# Fitting a nanobody to a helical patch of mixed chemistry

How can a binder cover exposed hydrophobic side chains while accommodating the charges around them? Burying hydrocarbon is generally favorable, but taking water away from a charge is costly unless a partner replaces it. A largely helical site on a cold-shock DNA-binding domain protein from Actinomycetaceae poses this problem to a nanobody.

Target sequence: MPTGKVKFFDEKKGFGFIAGDDGAEVYFAASALPVGARVRAGTRVEFGVAETRRGPQALTVTPKAKVESLARKNRRKPEAMVPIVEDLIKILDKSSTQLRRGRYPDGGHRIAAALRALADDFDA

Starting nanobody: QLQLVESGGGLVQAGGSMRLSCAASRNIEDLLMGWHRQAPGKQRELVAKIFVGTIEYADSVKGRFTISRDNTKNTVYLQMNSLKVEDTAVYYCAALDFPELRYYWGQGTQVTVSS

In silico complex, binder last:
């Protein structure tokens, strides 16, 4: 699905425009949003485009900020993350030593899974 | 879910030895396993941890304590030698599941070292 950012949304008039990542600007009505969703300028969205009599229009607009907000709500608490991050730092330090000796570390898939999970929490 | 059950604690004379065990409810090979302790009125502190080929000890126990594990029994051990009164604490088994970024804790076992 195409992605982009909300250029603006006029809540009173019930419409806005998306600046697509491809450079196109696409009209959307408030009805294209999920029930209860809110957007503003800069909200990242995925959208479904259809051709209409007035040109291209996004008939479905899904805020990525709303998805990101749910991920942020579900993140581990910062204080719980501290010892985990500290342990990972020590393991990566040991891994650097192994790499200097021409060997990838044992448990690399476990380390990779941890790094992916950490990235998700940081980027939420 | 992961359950950890400590055993082996009790009363021991200073200079003596004791071995703690921590049985896990599932395979521990992929986990960072460790022992922590909490003396009365103090914060919980690291004693030892082991992940794959990496072992770490607190300075206060180096040379006296040895962490090991038996993956076929899903069990982690803490061999404690040359025990001192200041080693008196509740000892907790801990596990970090890296894919979930989640620590699990046992209920603890009391170790009391008398002079």
């Amino acid at each position: 699905m195409p992605t982009g950012k909300v250029k603006f949304f006029d809540e009173k008039k019930g419409f806005g425009f998306i600046a697509g990542d491809d450079g196109a600007e696409v009209y959307f009505a408030a009805s294209a949003l999920p029930v209860g969703a809110r957007v503003r300028a800069g909200t990242r969205v995925e959208f479904g485009v259809a051709e209409t009599r007035r040109g291209p229009q996004a008939l479905t607009v899904t805020p990525k900020a709303k998805v990101e907000s749910l991920a942020r709500k579900n993140r581990r608490k910062p204080e719980a993350m501290v010892p985990i991050v500290e342990d990972l730092i020590k393991i990566l330090d040991k891994s650097s030593t192994q790499l200097r000796r021409g060997r990838y570390p044992d448990g690399g898939h476990r380390i990779a899974a941890a790094l992916r999970a950490l990235a998700d929490d940081f980027d939420a | 879910q992961l359950q950890l059950v400590e055993s082996g604690g009790g009363l021991v004379q200073a200079g003596g030895s004791m071995r703690l065990s921590c049985a896990a409810s599932r395979n521990i090979e992929d986990l960072l396993m460790g022992w922590h302790r909490q003396a009365p009125g103090k914060q919980r502190e690291l004693v030892a941890k082991i992940f794959v080929g990496t072992i770490e000890y607190a300075d206060s126990v180096k040379g006296r304590f040895t962490i090991s594990r038996d993956n076929t029994k899903n069990t982690v051990y803490l061999q404690m030698n040359s025990l001192k009164v200041e080693d008196t604490a509740v000892y907790y088994c801990a596990a970090l599941d890296f894919p979930e970024l989640r620590y699990y804790w046992g209920q603890g076992t009391q170790v009391t070292v008398s002079s």

All structures and changes in binding here are predictions, not measurements. Numbering is sequential along each chain and follows no antibody scheme. Mutations are always in the binder, and each variant is built on and compared with the baseline, the best design so far.

## The binding loops and the target's helices

### Variant 1

What follows from mutating glycine 53 to threonine in CDR2 and arginine 102 to glutamine in CDR3?

Result: The pair is predicted to be neutral and is not kept. Position 53 trades a glancing contact with target Lys94 for one with Asp106. Position 102 still grazes target Ile84 and now Arg76 too. Such marginal contacts probably contribute little.

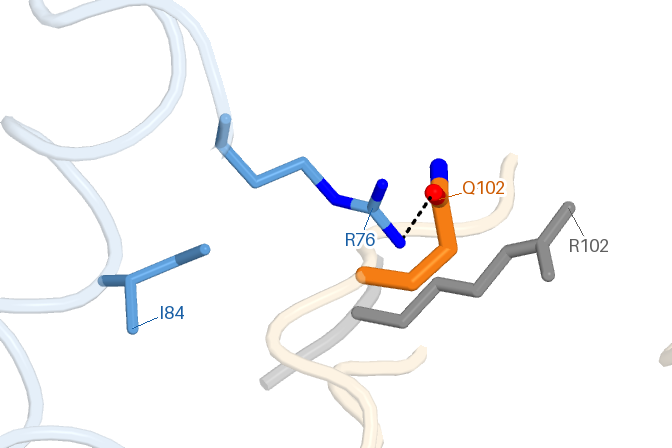
Arginine 102 to glutamine, with the old side chain gray, the new one orange, and target Arg76 and Ile84 blue. The close-ups each come from a single predicted structure, whose polar contacts are dashed; only those that persist from model to model count as bonds in the text.

### Variant 2

How does lysine 49 to glutamine in CDR2 fare alongside phenylalanine 98 to tyrosine and leucine 101 to tyrosine in CDR3?

Result: This variant is predicted to bind worse and cannot be placed reliably. In the baseline, binder Lys49 forms a salt bridge with target Asp87, Phe98 lies against target Ile91 and Ala114, and Leu101 meets target Met81, Ile84 and Ala117. Losing the charge or bringing hydroxyls onto nonpolar surface could be responsible.

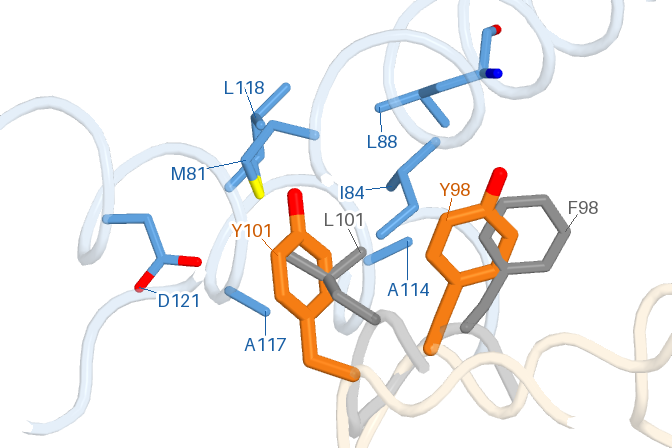
Leucine 101 to tyrosine and phenylalanine 98 to tyrosine, with target Met81, Ile84, Ala114 and Ala117.

### Variant 3

What about leucine 32 to phenylalanine in CDR1 with leucine 101 to methionine?

Result: Together they are predicted to weaken binding, leaving the complex uncertain. Binder Leu32 originally rests against target Asp87. Both replacements remain hydrophobic, so shape probably matters at one position or both.

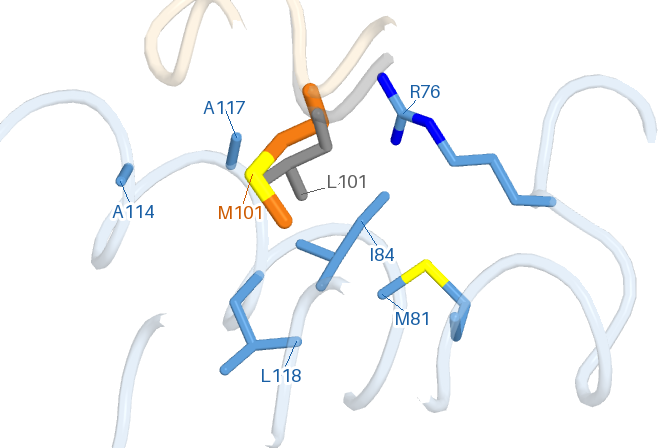
Leucine 101 to methionine, with target Met81, Ile84 and Ala117.

### Variant 4

What is the effect of leucine 32 to valine, phenylalanine 98 to tyrosine and CDR3 tyrosine 103 to aspartate?

Result: A predicted loss follows, without a dependable binding geometry. Binder Tyr103 covers target Pro83 and Ile84 and hydrogen-bonds to Asp87. Aspartate would give up that cover and might repel the target's carboxylate, although the other mutations may contribute.

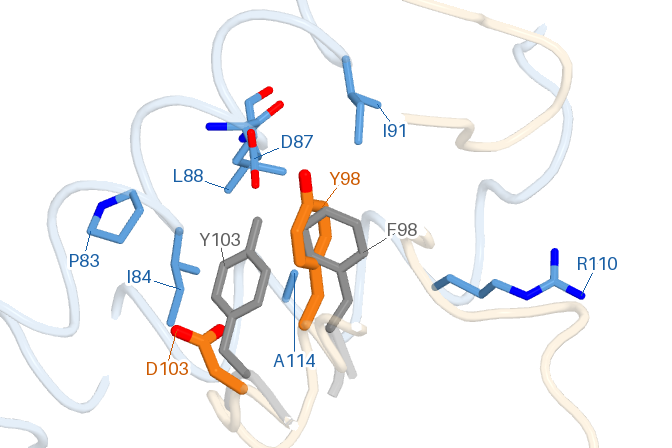
Phenylalanine 98 to tyrosine and tyrosine 103 to aspartate, overlaid on the baseline pose, with target Pro83, Ile84, Asp87 and Ile91.

### Variant 5

Does binding change with glutamate 29 to aspartate in CDR1 and threonine 54 to isoleucine in CDR2?

Result: Predicted binding is about the same, so the baseline stays. Either acid at 29 only skims target Arg110. Binder Ile54 settles against target Ile91 and Lys94, where threonine merely brushes the lysine, but the added contact brings no evident benefit.

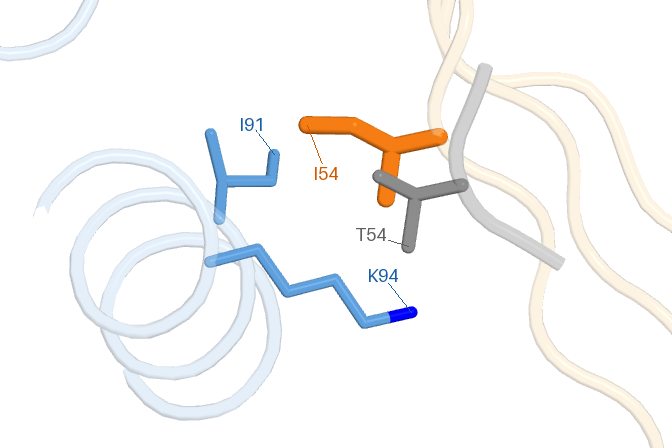
Threonine 54 to isoleucine, with target Ile91 and Lys94.

## Around target Ile84 and Asp87

### Variant 6

What does lysine 49 to threonine do alone?

Result: It is predicted to impair binding, and no clear placement emerges. Short, uncharged threonine cannot reproduce the salt bridge to target Asp87, which suggests that this pairing helps anchor the nanobody.

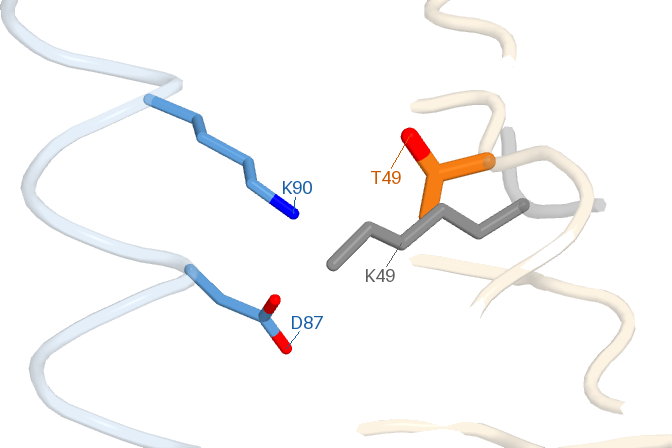
Lysine 49 to threonine, with target Asp87 and Lys90.

### Variant 7

How about glycine 53 to tryptophan with leucine 101 to glutamine?

Result: The combination is predicted to be deleterious, and its contacts are uncertain. Glutamine would bring a polar amide to target Met81, Ile84 and Ala117, while tryptophan adds bulk where glycine scarcely reaches target Lys94. Either could explain the loss.

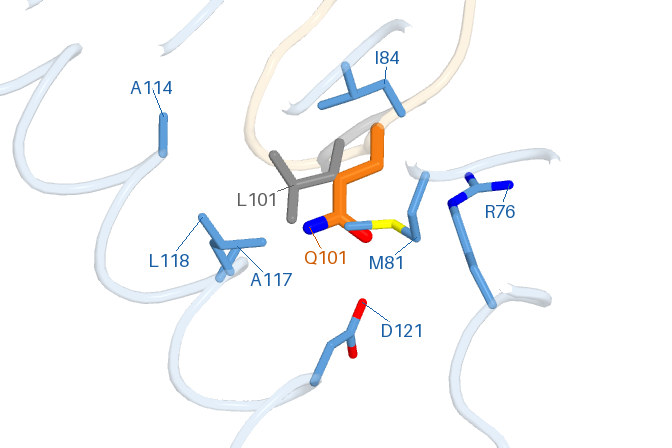
Leucine 101 to glutamine, with target Met81, Ile84 and Ala117.

### Variant 8

What happens on changing tyrosine 103 to phenylalanine?

Result: The nanobody is predicted to bind worse and lacks a well-defined pose. The ring that meets target Pro83 and Ile84 remains, so the likely cause is the missing hydroxyl, which hydrogen-bonds to target Asp87 in this baseline.

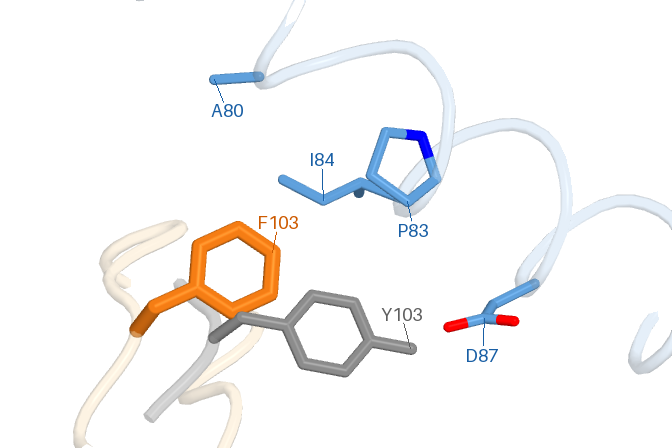
Tyrosine 103 to phenylalanine, with target Pro83, Ile84 and Asp87.

### Variant 9

What comes of glycine 53 to aspartate with leucine 96 to serine in CDR3?

Result: The pair is predicted to improve binding and becomes the baseline. Position 96 exchanges nonpolar contact with target Ile84 for a hydrogen bond to Asp87, while binder Tyr103 loses its own bond to that carboxylate. Binder Leu32 gains contact with target Ile91, and Phe98 with target Asp87, though Glu56 no longer lies against target Lys90.

The smaller serine may let the loops reseat. Binder Asp53 approaches the like-charged target Asp106, which hardly explains a gain, but neither mutation is tested alone.

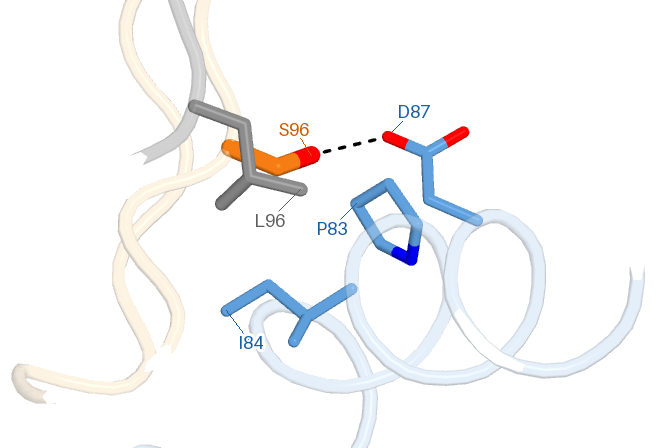
Leucine 96 to serine, with target Pro83, Ile84 and Asp87.

### Variant 10

How does this baseline respond to phenylalanine 51 to glutamine in CDR2 and phenylalanine 98 to isoleucine?

Result: There is a large predicted loss, with no trustworthy pose. Binder Phe51 sits against target Ile91 and Arg110, and Phe98 spans target Ile84, Asp87, Leu88, Ile91 and Ala114. Smaller side chains probably cannot cover the same surface, though each ring's share is unknown.

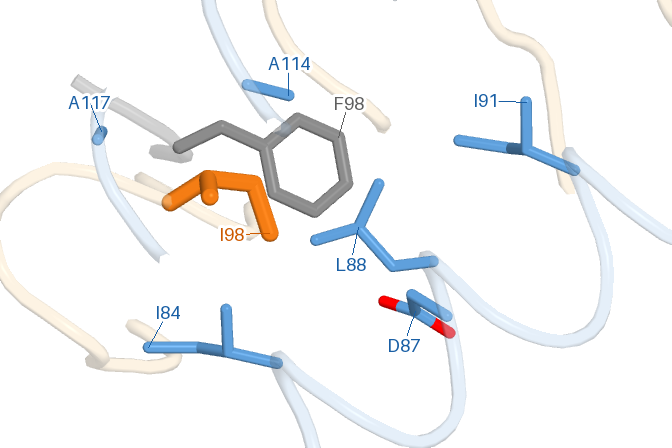
Phenylalanine 98 to isoleucine, overlaid on the baseline pose, with target Ile84, Leu88, Ile91 and Ala114.

### Variant 11

What about leucine 101 to aspartate?

Result: This is predicted to weaken binding greatly, and the model finds no convincing complex. Leucine contacts target Met81, Ile84, Ala117 and Asp121. A carboxylate there would presumably shed water only to face nonpolar groups and another acid.

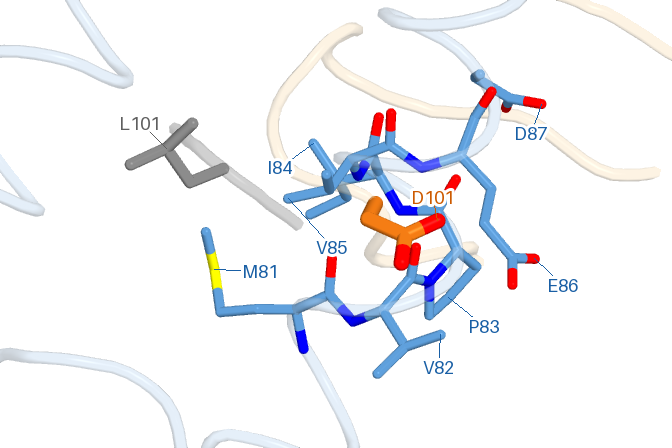
Leucine 101 to aspartate, overlaid on the baseline pose, with target Met81 through Asp87.

### Variant 12

What follows from phenylalanine 51 to valine, threonine 54 to glycine and serine 96 to glutamine?

Result: The trio is predicted to be strongly deleterious, with its placement unresolved. It removes the ring against target Ile91 and Arg110, deletes the side chain against target Lys94, and lengthens the hydrogen-bond partner of target Asp87. These possible costs cannot be separated.

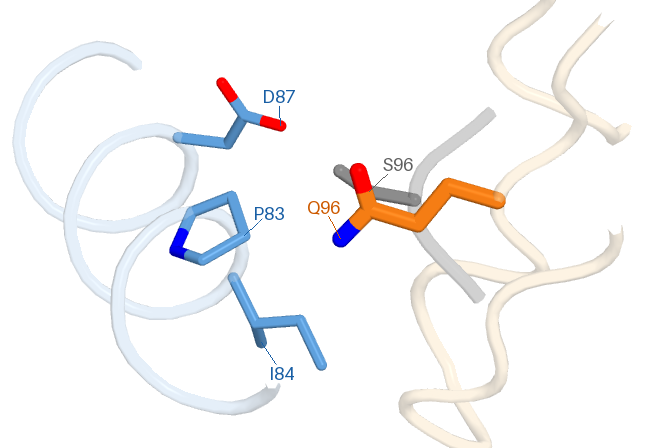
Serine 96 to glutamine, with target Pro83, Ile84 and Asp87.

## CDR2 and target Lys90, Lys94 and Arg110

### Variant 13

What is the effect of glutamate 56 to isoleucine in CDR2?

Result: A large predicted gain makes this the baseline. Glutamate's salt bridge to target Lys90 gives way to isoleucine lying against both Lys90 and Lys94. Lysines have long hydrocarbon stems, and covering them may be worth more than an exposed ion pair. Binder Lys49 also fits more closely against target Asp87 and Lys90, and Thr54 reaches target Ile91 as binder Phe98 loses that contact.

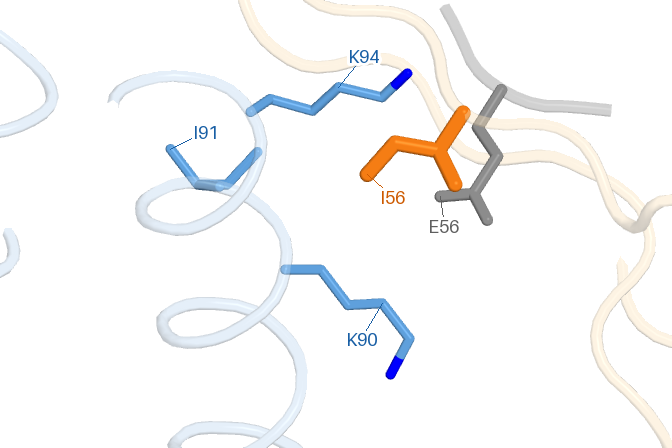
Glutamate 56 to isoleucine, with target Lys90, Ile91 and Lys94.

### Variant 14

How do phenylalanine 51 to tyrosine and valine 52 to aspartate fare together?

Result: The variant is predicted to bind far worse and has no reliable pose. Both mutations add polarity, where binder Phe51 meets target Ile91 and Arg110 and where Val52 meets target Gly107 and Arg110. This variant alone cannot distinguish their effects.

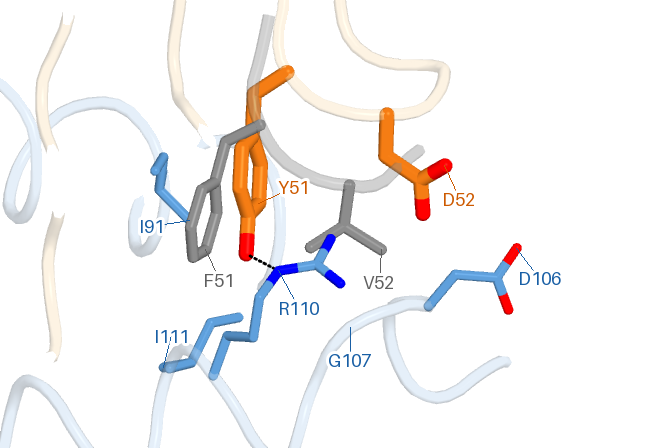
Phenylalanine 51 to tyrosine and valine 52 to aspartate, with target Ile91, Gly107 and Arg110.

### Variant 15

And phenylalanine 51 to tyrosine by itself?

Result: It is predicted to impair binding severely, so it could account for the preceding loss. Binder Tyr51 keeps contact with target Ile91 but loses Arg110, and binder Val52 leaves target Gly107, although Leu101 gains contact with target Ile84. The site apparently accommodates the hydroxyl poorly.

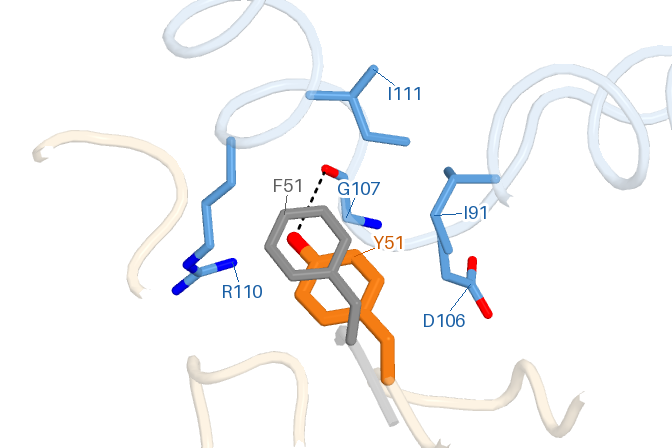
Phenylalanine 51 to tyrosine, with target Ile91, Gly107 and Arg110.

### Variant 16

What happens with valine 52 to aspartate, threonine 54 to isoleucine and CDR3 proline 99 to lysine?

Result: The set is predicted to strengthen binding and is kept. Binder Asp52 preserves valine's contacts with target Gly107 and Arg110 and adds a salt bridge to that arginine. Position 54 retains target Lys94 but loses Ile91, and Lys99 has no stable partner where proline grazed target Ala117.

Binder Asp53 gains hydrogen bonds to target Gln98 and the Asp106 backbone, while binder Glu29 replaces Asp30 in lying against target Arg110. The new salt bridge plausibly contributes, but no variant isolates it.

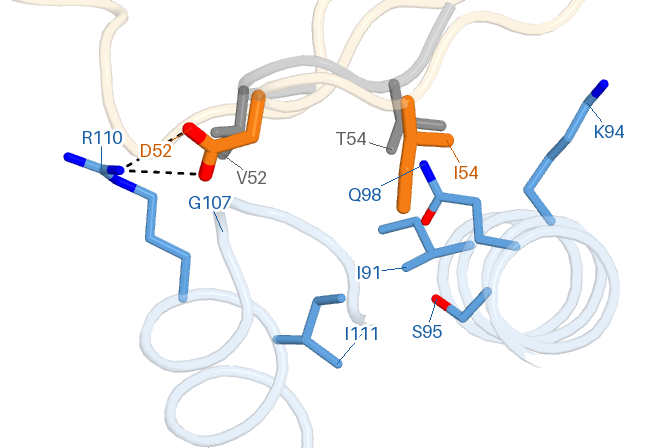
Threonine 54 to isoleucine and valine 52 to aspartate, with target Ile91, Lys94, Gly107 and Arg110.

## The whole interface

Variant 16 is the best design overall, carrying forward the mutations of variants 9 and 13. It is predicted to bind far better than the start, with a confidently modelled interface.

Final nanobody: QLQLVESGGGLVQAGGSMRLSCAASRNIEDLLMGWHRQAPGKQRELVAKIFDDIIIYADSVKGRFTISRDNTKNTVYLQMNSLKVEDTAVYYCAASDFKELRYYWGQGTQVTVSS

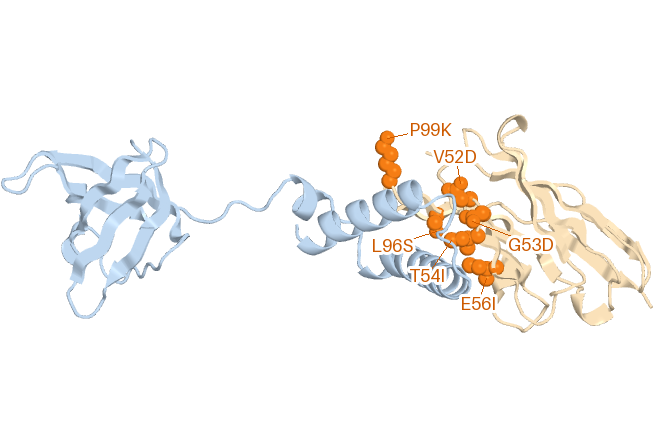
The final complex, with the target pale blue, the binder pale orange and side chains that differ from the start as orange spheres.

The predictions favor a nonpolar core of binder Phe51, Phe98 and Leu101 over target Met81, Ile84, Ile91, Ala114 and Ala117, flanked by binder Leu32 and Tyr103. They favor giving target Asp87 both a positive partner, Lys49, and a hydrogen-bond donor, initially Tyr103 and later Ser96.

At the charged rim, they favor hydrophobic Ile56 against target Lys90 and Lys94. Binder acids at 29, 30 and 52 pair with target Arg110, although support for Asp52, as for Asp53 and Ser96, comes only from combined mutations. The clearest things to avoid are a hydroxyl on ring 51, an acid at 101, trading Lys49 for a short neutral residue, and removing a donor to target Asp87 without supplying another.